Designing a nanobody against an Mrr domain protein

How can a binder grip a surface where oily side chains lie among charges of both signs? This site, on a type IV Mrr restriction endonuclease domain-containing protein from Chloroflexota, combined a helical face bearing leucines and acids with strands bearing glutamines and arginines. All structures and binding outcomes here were calculated by a model, and none was measured.

Target sequence: MPSTRELCQLARQAGYEVIGEQQIRTNRWLLTLRDAEHAELLVLVQARRLVVAADVQDLAELVQLRRASRGILLVYGGTFSPAAQRTLAELPGAPLQLCGALPPAAPPAPDERIKVVAPHPIG

Starting nanobody: QVQLQESGGGLVQAGGSLRLSCAASGRTSIILTMGWFRQAPGKEREFVAAIDWIRGTTNYADSVKGRFTISRDNAKNTVYLQMNSLKPEDTAVYYCAASVNKDPYAEYHYWGQGTQVTVSS

Predicted structure:
């Protein structure tokens, strides 16, 4: 079972600024992060073996209510159920991702005809 | 979605007591704070009290401190407002509200329909 501090460290290592963190349950956290483009996003962390459709719906509602740019449902030590994946597919306009690890805060810059050549952001 | 249903309002003499209840239903797993607001005729809606769902920390408006007590029953997804030593100035529609933020002074996202409390002289 991860700690809140460990989760915040993982987010910083992926390149995000941690704006807020709230432990909701023993195995559930809501992180408010800022990415490299200064957009605010929510990460709902579920530390359990199987993440279900209700978790996707919770994240979708949180993103709307908090007016975040996007949301990530992060499973820690488990997998996503087929119902969770189907629920996401039924929300095609929602800015949501299901992840097993946080993606980097910024993708590598494109070759700008040689202004920036870094392959990945430094987290 | 979250639905909030208030109950317990009514008519009471000054100096009396009432207990309001607010039952939450639906997708309550995202709620971190519940509170009570009130709106008297011709006035803006004002904060009365709030309770943190996880830790039970309470906050009160100065006008009700010592007379009103907010509490919760997490098993029933219900919050209560015990109102003692009621005054005519407490006459208002009382609204239950819920927030996905733990800060009791942040935006509240779900609202009940309201219950009338009338305190007569």
């Amino acid at each position: 079972m991860p700690s809140t501090r460990e989760l915040c460290q993982l987010a910083r290592q992926a390149g995000y600024e941690v704006i807020g963190e709230q432990q909701i349950r023993t195995n559930r956290w809501l992180l408010t992060l800022r990415d490299a483009e200064h957009a605010e996003l929510l990460v709902l962390v579920q530390a359990r073996r199987l993440v279900v459709a209700a978790d996707v719906q919770d994240l979708a509602e949180l993103v709307q209510l908090r007016r975040a740019s996007r949301g990530i449902l992060l499973v820690y030590g488990g997998t996503f159920s087929p119902a969770a994946q189907r629920t996401l597919a039924e929300l095609p306009g929602a800015p949501l991702q299901l992840c097993g690890a946080l993606p980097p805060a910024a993708p590598p810059a494109p070759d700008e005809r040689i202004k920036v050549v870094a392959p990945h952001p430094i987290g | 979605q979250v639905q909030l249903q208030e109950s317990g309002g009514g008519l009471v003499q000054a100096g009396g007591s009432l207990r309001l209840s607010c039952a939450a239903s639906g997708r309550t797993s995202i709620i971190l704070t519940m509170g009570w607001f009130r709106q008297a005729p011709g006035k803006e809606r004002e904060f009365v009290a709030a309770i943190d769902w996880i830790r039970g920390t309470t906050n009160y408006a100065d006008s009700v401190k010592g007379r009103f007590t907010i509490s919760r029953d997490n098993a029933k997804n219900t919050v209560y407002l015990q109102m003692n030593s009621l005054k005519p100035e407490d006459t208002a529609v009382y609204y239950c509200a819920a927030s996905v933020n733990k800060d009791p002074y942040a935006e509240y996202h779900y609202w009940g329909q309201g219950t009338q409390v009338t305190v007569s002289s």

Numbering runs sequentially along each chain, without an antibody scheme. Each candidate was built on, and compared with, the best design so far, called the incumbent. All changes were in the binder.

1. Ser29Thr/Ile30Thr/Glu107Leu was predicted to be very harmful, and the complex could not be modelled reliably. In the starting design, Ser29 of CDR1 hydrogen-bonded to target Asp58, Ile30 lay against target Asp58, Glu61 and Leu62, and Glu107 of CDR3 paired with target Arg67. Losing nonpolar bulk or that salt bridge could have contributed.

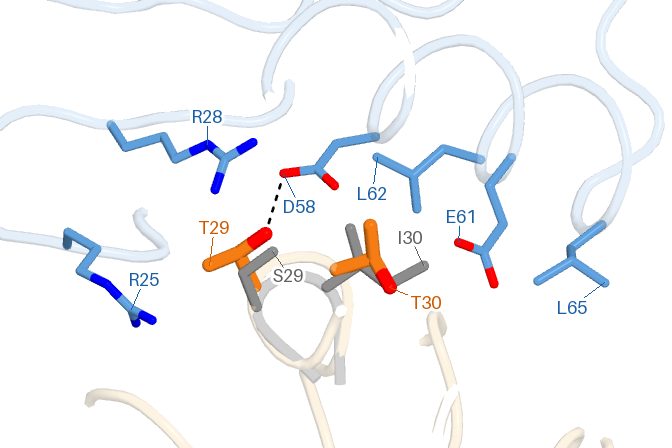
Ile30Thr and Ser29Thr near target Asp58, Glu61 and Leu62, with old side chains gray, new ones orange and target residues blue. Dashes in these pictures mark polar contacts in a single prediction; some don't hold up in repeat predictions, and the text doesn't count them.

2. Arg27Glu/Ile30Leu/Leu32Asp was strongly disfavored by the calculation and gave no trustworthy structure. Arg27 in CDR1 had engaged target Ala54, Gln57 and Asp58, so glutamate there probably faced a like charge. Asp32 also put a charge where leucine had covered target Gln22 and Ile24.

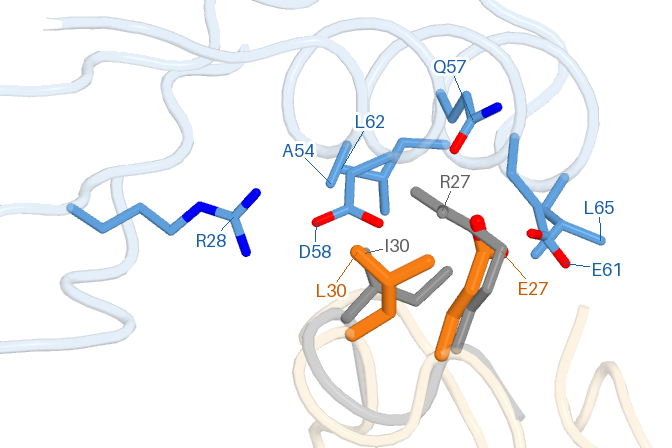
Arg27Glu and Ile30Leu overlaid on the incumbent's pose, near target Gln57, Asp58 and Leu62.

3. Ser29Gly/Asn101Glu was computed to be favorable and became the incumbent. In CDR3, Glu101 turned a hydrogen bond with target Arg66 into a salt bridge. Gly29 gave up the bond to target Asp58, but its backbone bonded to target Arg28. Target Arg25 gained backbone hydrogen bonds from binder Thr28 and Ile31 and contact with Trp53, while binder Arg27 released target Ala54. Either charge pairing or a resettled CDR1 could explain the gain.

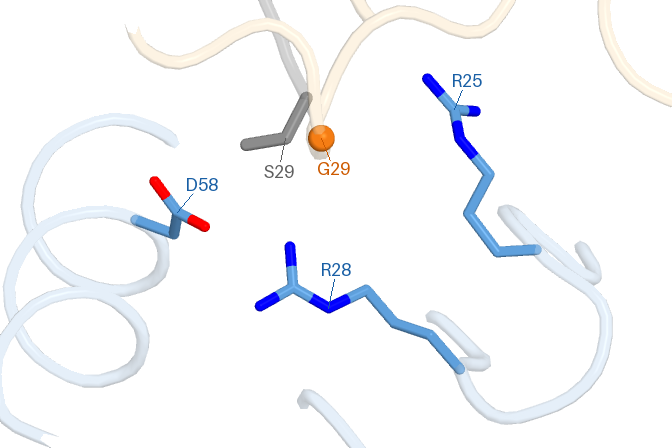
Ser29Gly beside target Arg25, Arg28 and Asp58.

4. Tyr110His made a poorer predicted binder. This CDR3 tyrosine had hydrogen-bonded to target Glu61 while resting on Leu65, whereas histidine only grazed them. The shorter side chain apparently could do neither job.

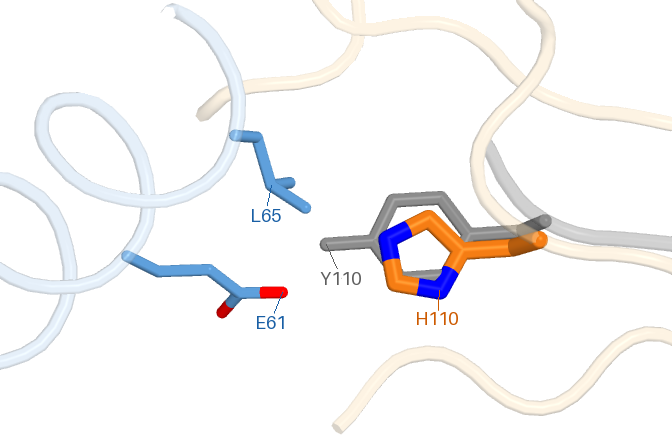
Tyr110His beside target Glu61 and Leu65.

5. Arg27Leu/Ile30Ala was expected to reduce affinity sharply, and the binder's placement became uncertain. Leucine could not reproduce the incumbent's salt bridges from Arg27 to target Asp58 and Glu61, and alanine offered little to cover target Leu62. Their separate costs were unknown.

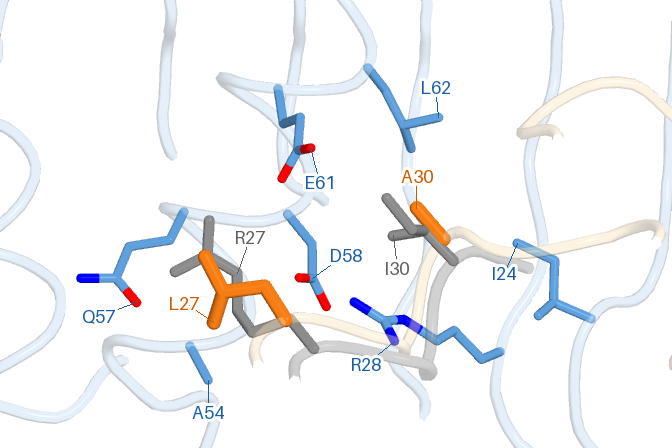
Arg27Leu and Ile30Ala near target Asp58, Glu61 and Leu62.

6. Val100Ser was predicted to be harmful. Valine in CDR3 had nestled against target Leu62, Leu65 and Arg66. Serine kept the backbone hydrogen bond to Arg66 and added another through its hydroxyl, but lost the packing, suggesting that nonpolar contact was worth more here.

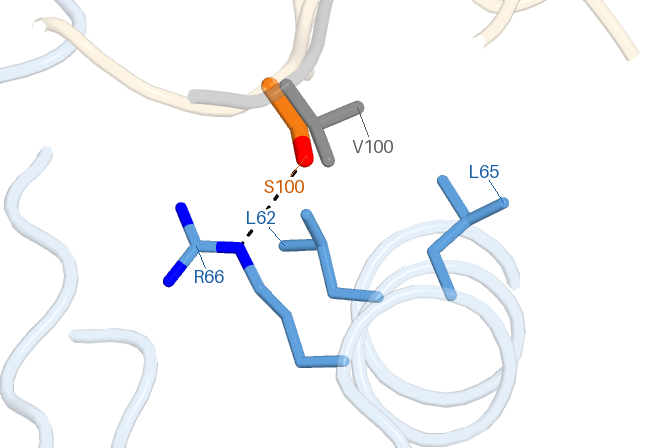
Val100Ser among target Leu62, Leu65 and Arg66.

7. The calculation disfavored Ile30His. Histidine still touched target Leu62 but no longer lay against Asp58 and Glu61. Although binder Tyr110 gained contact with Glu61, the small polar ring seemed to fit the helix less well than isoleucine had.

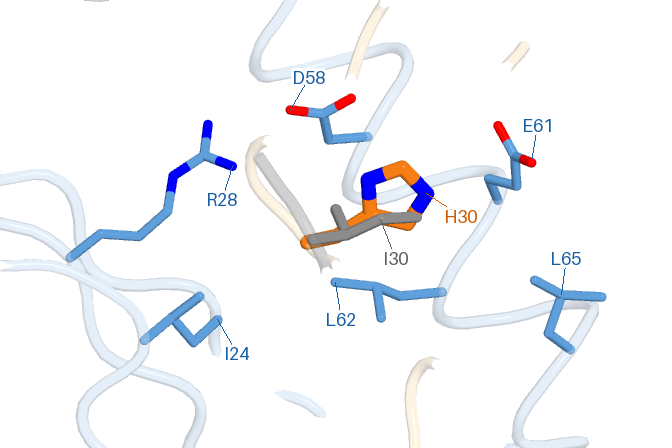
Ile30His near target Asp58, Glu61 and Leu62.

8. Gly29Val/Ile30Asp/Tyr110Asp was computed to be highly unfavorable, with no dependable binding geometry. Both aspartates replaced residues that had contacted target Glu61, probably trading packing for repulsion. Valine may also have crowded the backbone bond from position 29 to target Arg28.

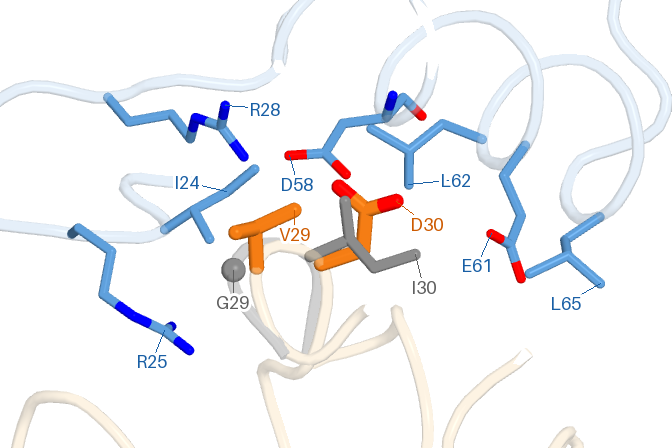
Ile30Asp and Gly29Val overlaid on the incumbent's pose, near target Arg28, Asp58 and Glu61.

9. Gly29Arg/Ile30Asn/Leu32Met was a much poorer predicted binder, and the model could not place it convincingly. Arginine may have been repelled by target Arg28, and asparagine brought a polar amide to target Leu62. Whether methionine could replace leucine against target Gln22 and Ile24 remained unresolved.

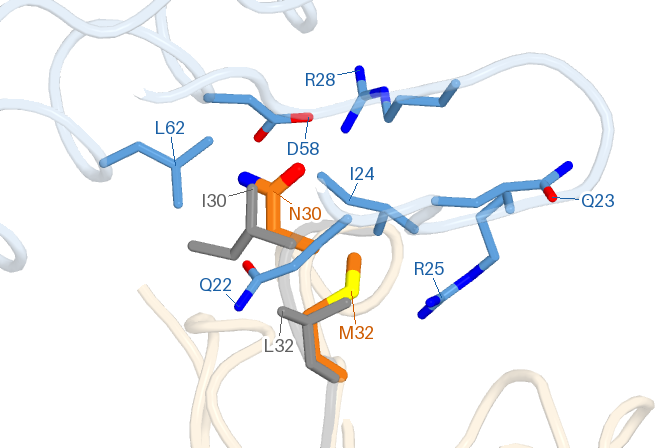
Ile30Asn and Leu32Met overlaid on the incumbent's pose, near target Gln22, Ile24 and Leu62.

10. Arg27Gln/Ile54Val/Tyr110Met was expected to reduce affinity greatly, leaving the arrangement of the complex in doubt. Glutamine lacked the charge that had paired with target Asp58 and Glu61, and methionine lacked the hydroxyl that had bonded to Glu61. Valine shortened a CDR2 side chain that had touched target Arg25.

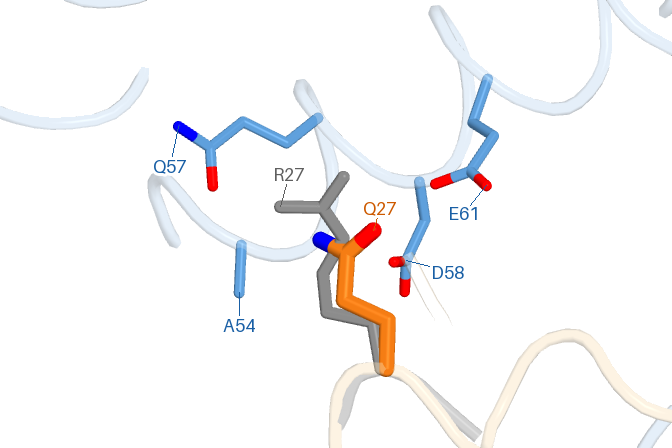
Arg27Gln overlaid on the incumbent's pose, near target Gln57, Asp58 and Glu61.

11. Arg27His/Gly29Lys was predicted to be severely harmful. His27 stayed against target Gln57 but lost the hydrogen bond to it and the salt bridges to Asp58 and Glu61. Lys29 merely brushed the target, without the backbone bond to its Arg28. Binder Thr28, Ile31 and Trp53 also lost their hold on target Arg25, suggesting a disturbance beyond the changed residues.

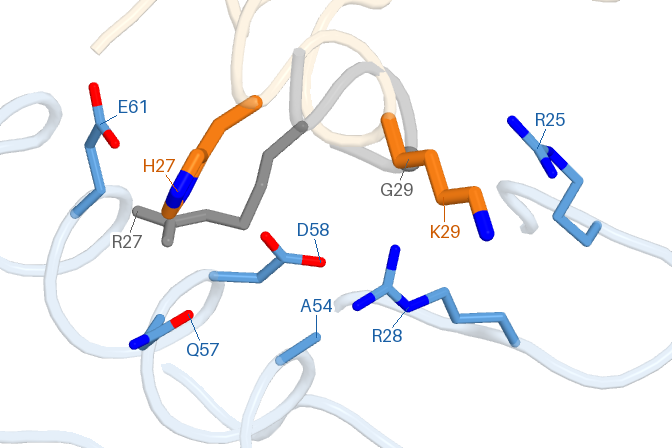
Arg27His and Gly29Lys near target Arg25, Arg28, Gln57 and Asp58.

12. Ile54Leu was expected to enhance affinity and was carried forward. Leucine kept the contact with target Arg25 and also reached Gln23. Because the two side chains are isomers, shape was the likely cause: branching farther from the backbone seemed to suit this strand.

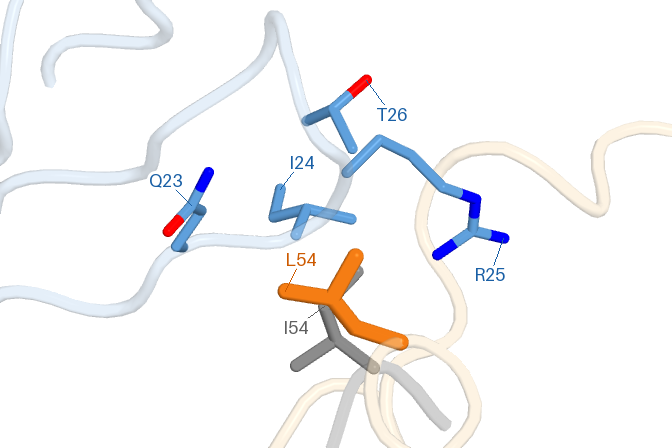
Ile54Leu beside target Gln23 and Arg25.

13. Gly29Ser/Ile30Tyr/Leu32Phe was favored by the calculation and became the incumbent. Ser29 kept the backbone bond to target Arg28 and added side-chain bonds to Arg28 and Asp58. Tyr30 covered the same helical residues as isoleucine, while Phe32 spread across target Gln22, Gln23 and Ile24. Elsewhere, binder Leu54 reached target Thr26, Lys102 bonded to the backbone of target Glu21, and Val100 switched its backbone bond from target Arg66 to Gln22. Binder Gln1 lost its bond to target Glu61. A closer fit along the strand plausibly helped, though no single change could be credited.

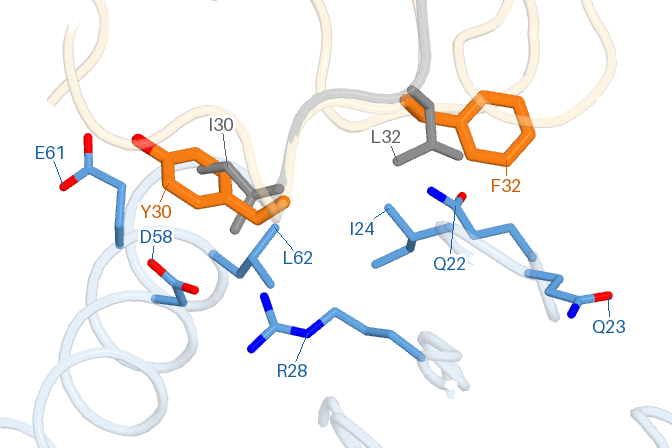
Ile30Tyr and Leu32Phe near target Gln22, Gln23, Ile24, Asp58, Glu61 and Leu62.

14. Leu54Phe was computed to be unfavorable. The ring retained contact with target Gln23, Arg25 and Thr26 and added Ile24, so the contacts did not explain the decline.

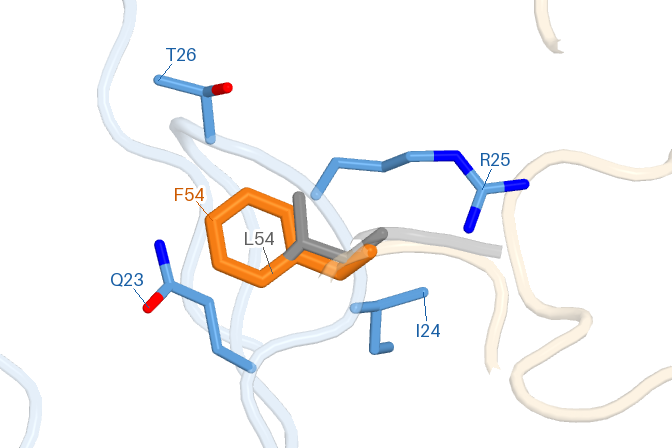
Leu54Phe along target Gln23, Ile24, Arg25 and Thr26.

15. Tyr30Ile/Leu54Ile/Lys102Glu gave a far poorer predicted binder. Ile30 touched the same target residues as tyrosine, but Ile54 kept only Arg25. In CDR3, Glu102 still lay against target Gln22, yet lost lysine's salt bridge to Glu21 and its hydrogen bonds to Glu21 and Gln22. Binder Val100 also lost its bond to Gln22. Reversing the charge beside an acid probably added to the cost of undoing Leu54.

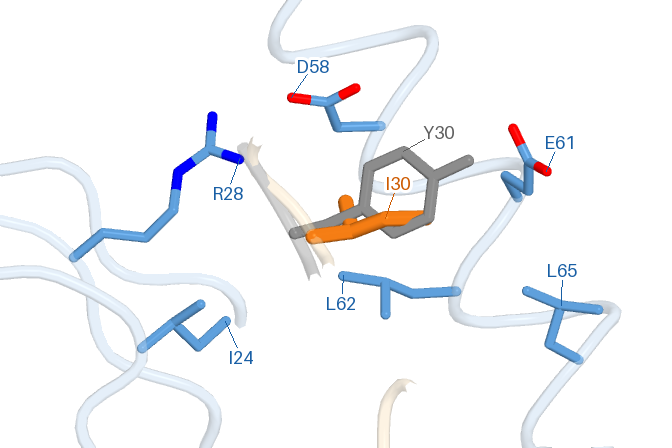
Tyr30Ile near target Asp58, Glu61 and Leu62.

16. The calculation strongly disfavored Ser29Trp. Tryptophan contacted target Ile24, Leu44, Asp58 and Leu62 and hydrogen-bonded to Asp58, but the bonds to target Arg28 disappeared. So did the backbone bonds from binder Thr28 and Ile31 to target Arg25. New contacts from binder Tyr30 and Phe32 did not compensate, and the bulky ring had probably displaced CDR1.

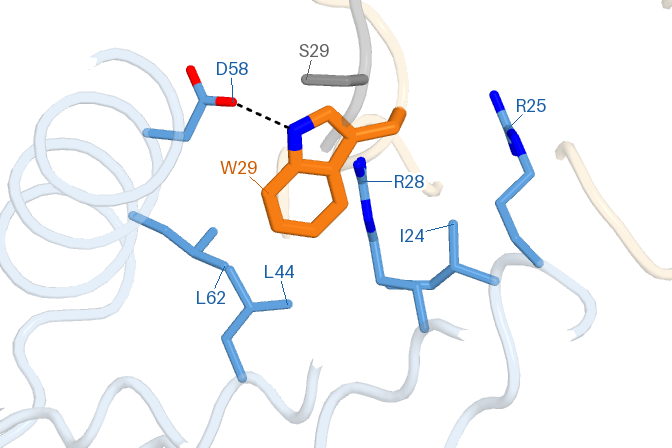
Ser29Trp among target Ile24, Arg25, Arg28, Leu44, Asp58 and Leu62.

Candidate 13 was the best overall, a far better predicted binder than the start, with a confidently modelled interface. It carried Ile30Tyr/Leu32Phe/Ile54Leu/Asn101Glu, with position 29 back at serine.

Final nanobody: QVQLQESGGGLVQAGGSLRLSCAASGRTSYIFTMGWFRQAPGKEREFVAAIDWLRGTTNYADSVKGRFTISRDNAKNTVYLQMNSLKPEDTAVYYCAASVEKDPYAEYHYWGQGTQVTVSS

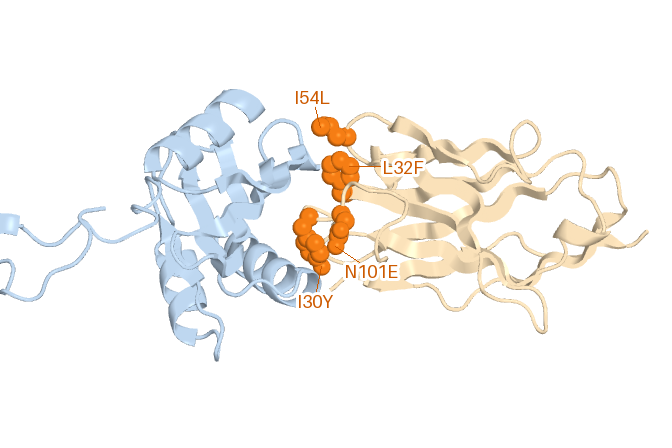
The final complex, with the target pale blue, the binder pale orange and side chains that differ from the start as orange spheres.

Against the target's helical face, the predictions favored substantial, largely nonpolar side chains: tyrosine or isoleucine at binder position 30, valine at 100, and tyrosine at 110, whose hydroxyl reached target Glu61. Along the strand, they favored designs with binder Phe32 and Leu54, and serine or glycine at 29, small enough to preserve CDR1's backbone bonds to target Arg25.

The favored designs also matched charges, pairing binder Arg27, Glu101, Lys102 and Glu107 with target Asp58, Arg66, Glu21 and Arg67, respectively, although none of these was tested alone. The predictions argued against bulk at binder position 29, phenylalanine at 54, small polar replacements at 30, 100 or 110, and, less certainly, acids facing the target's acids.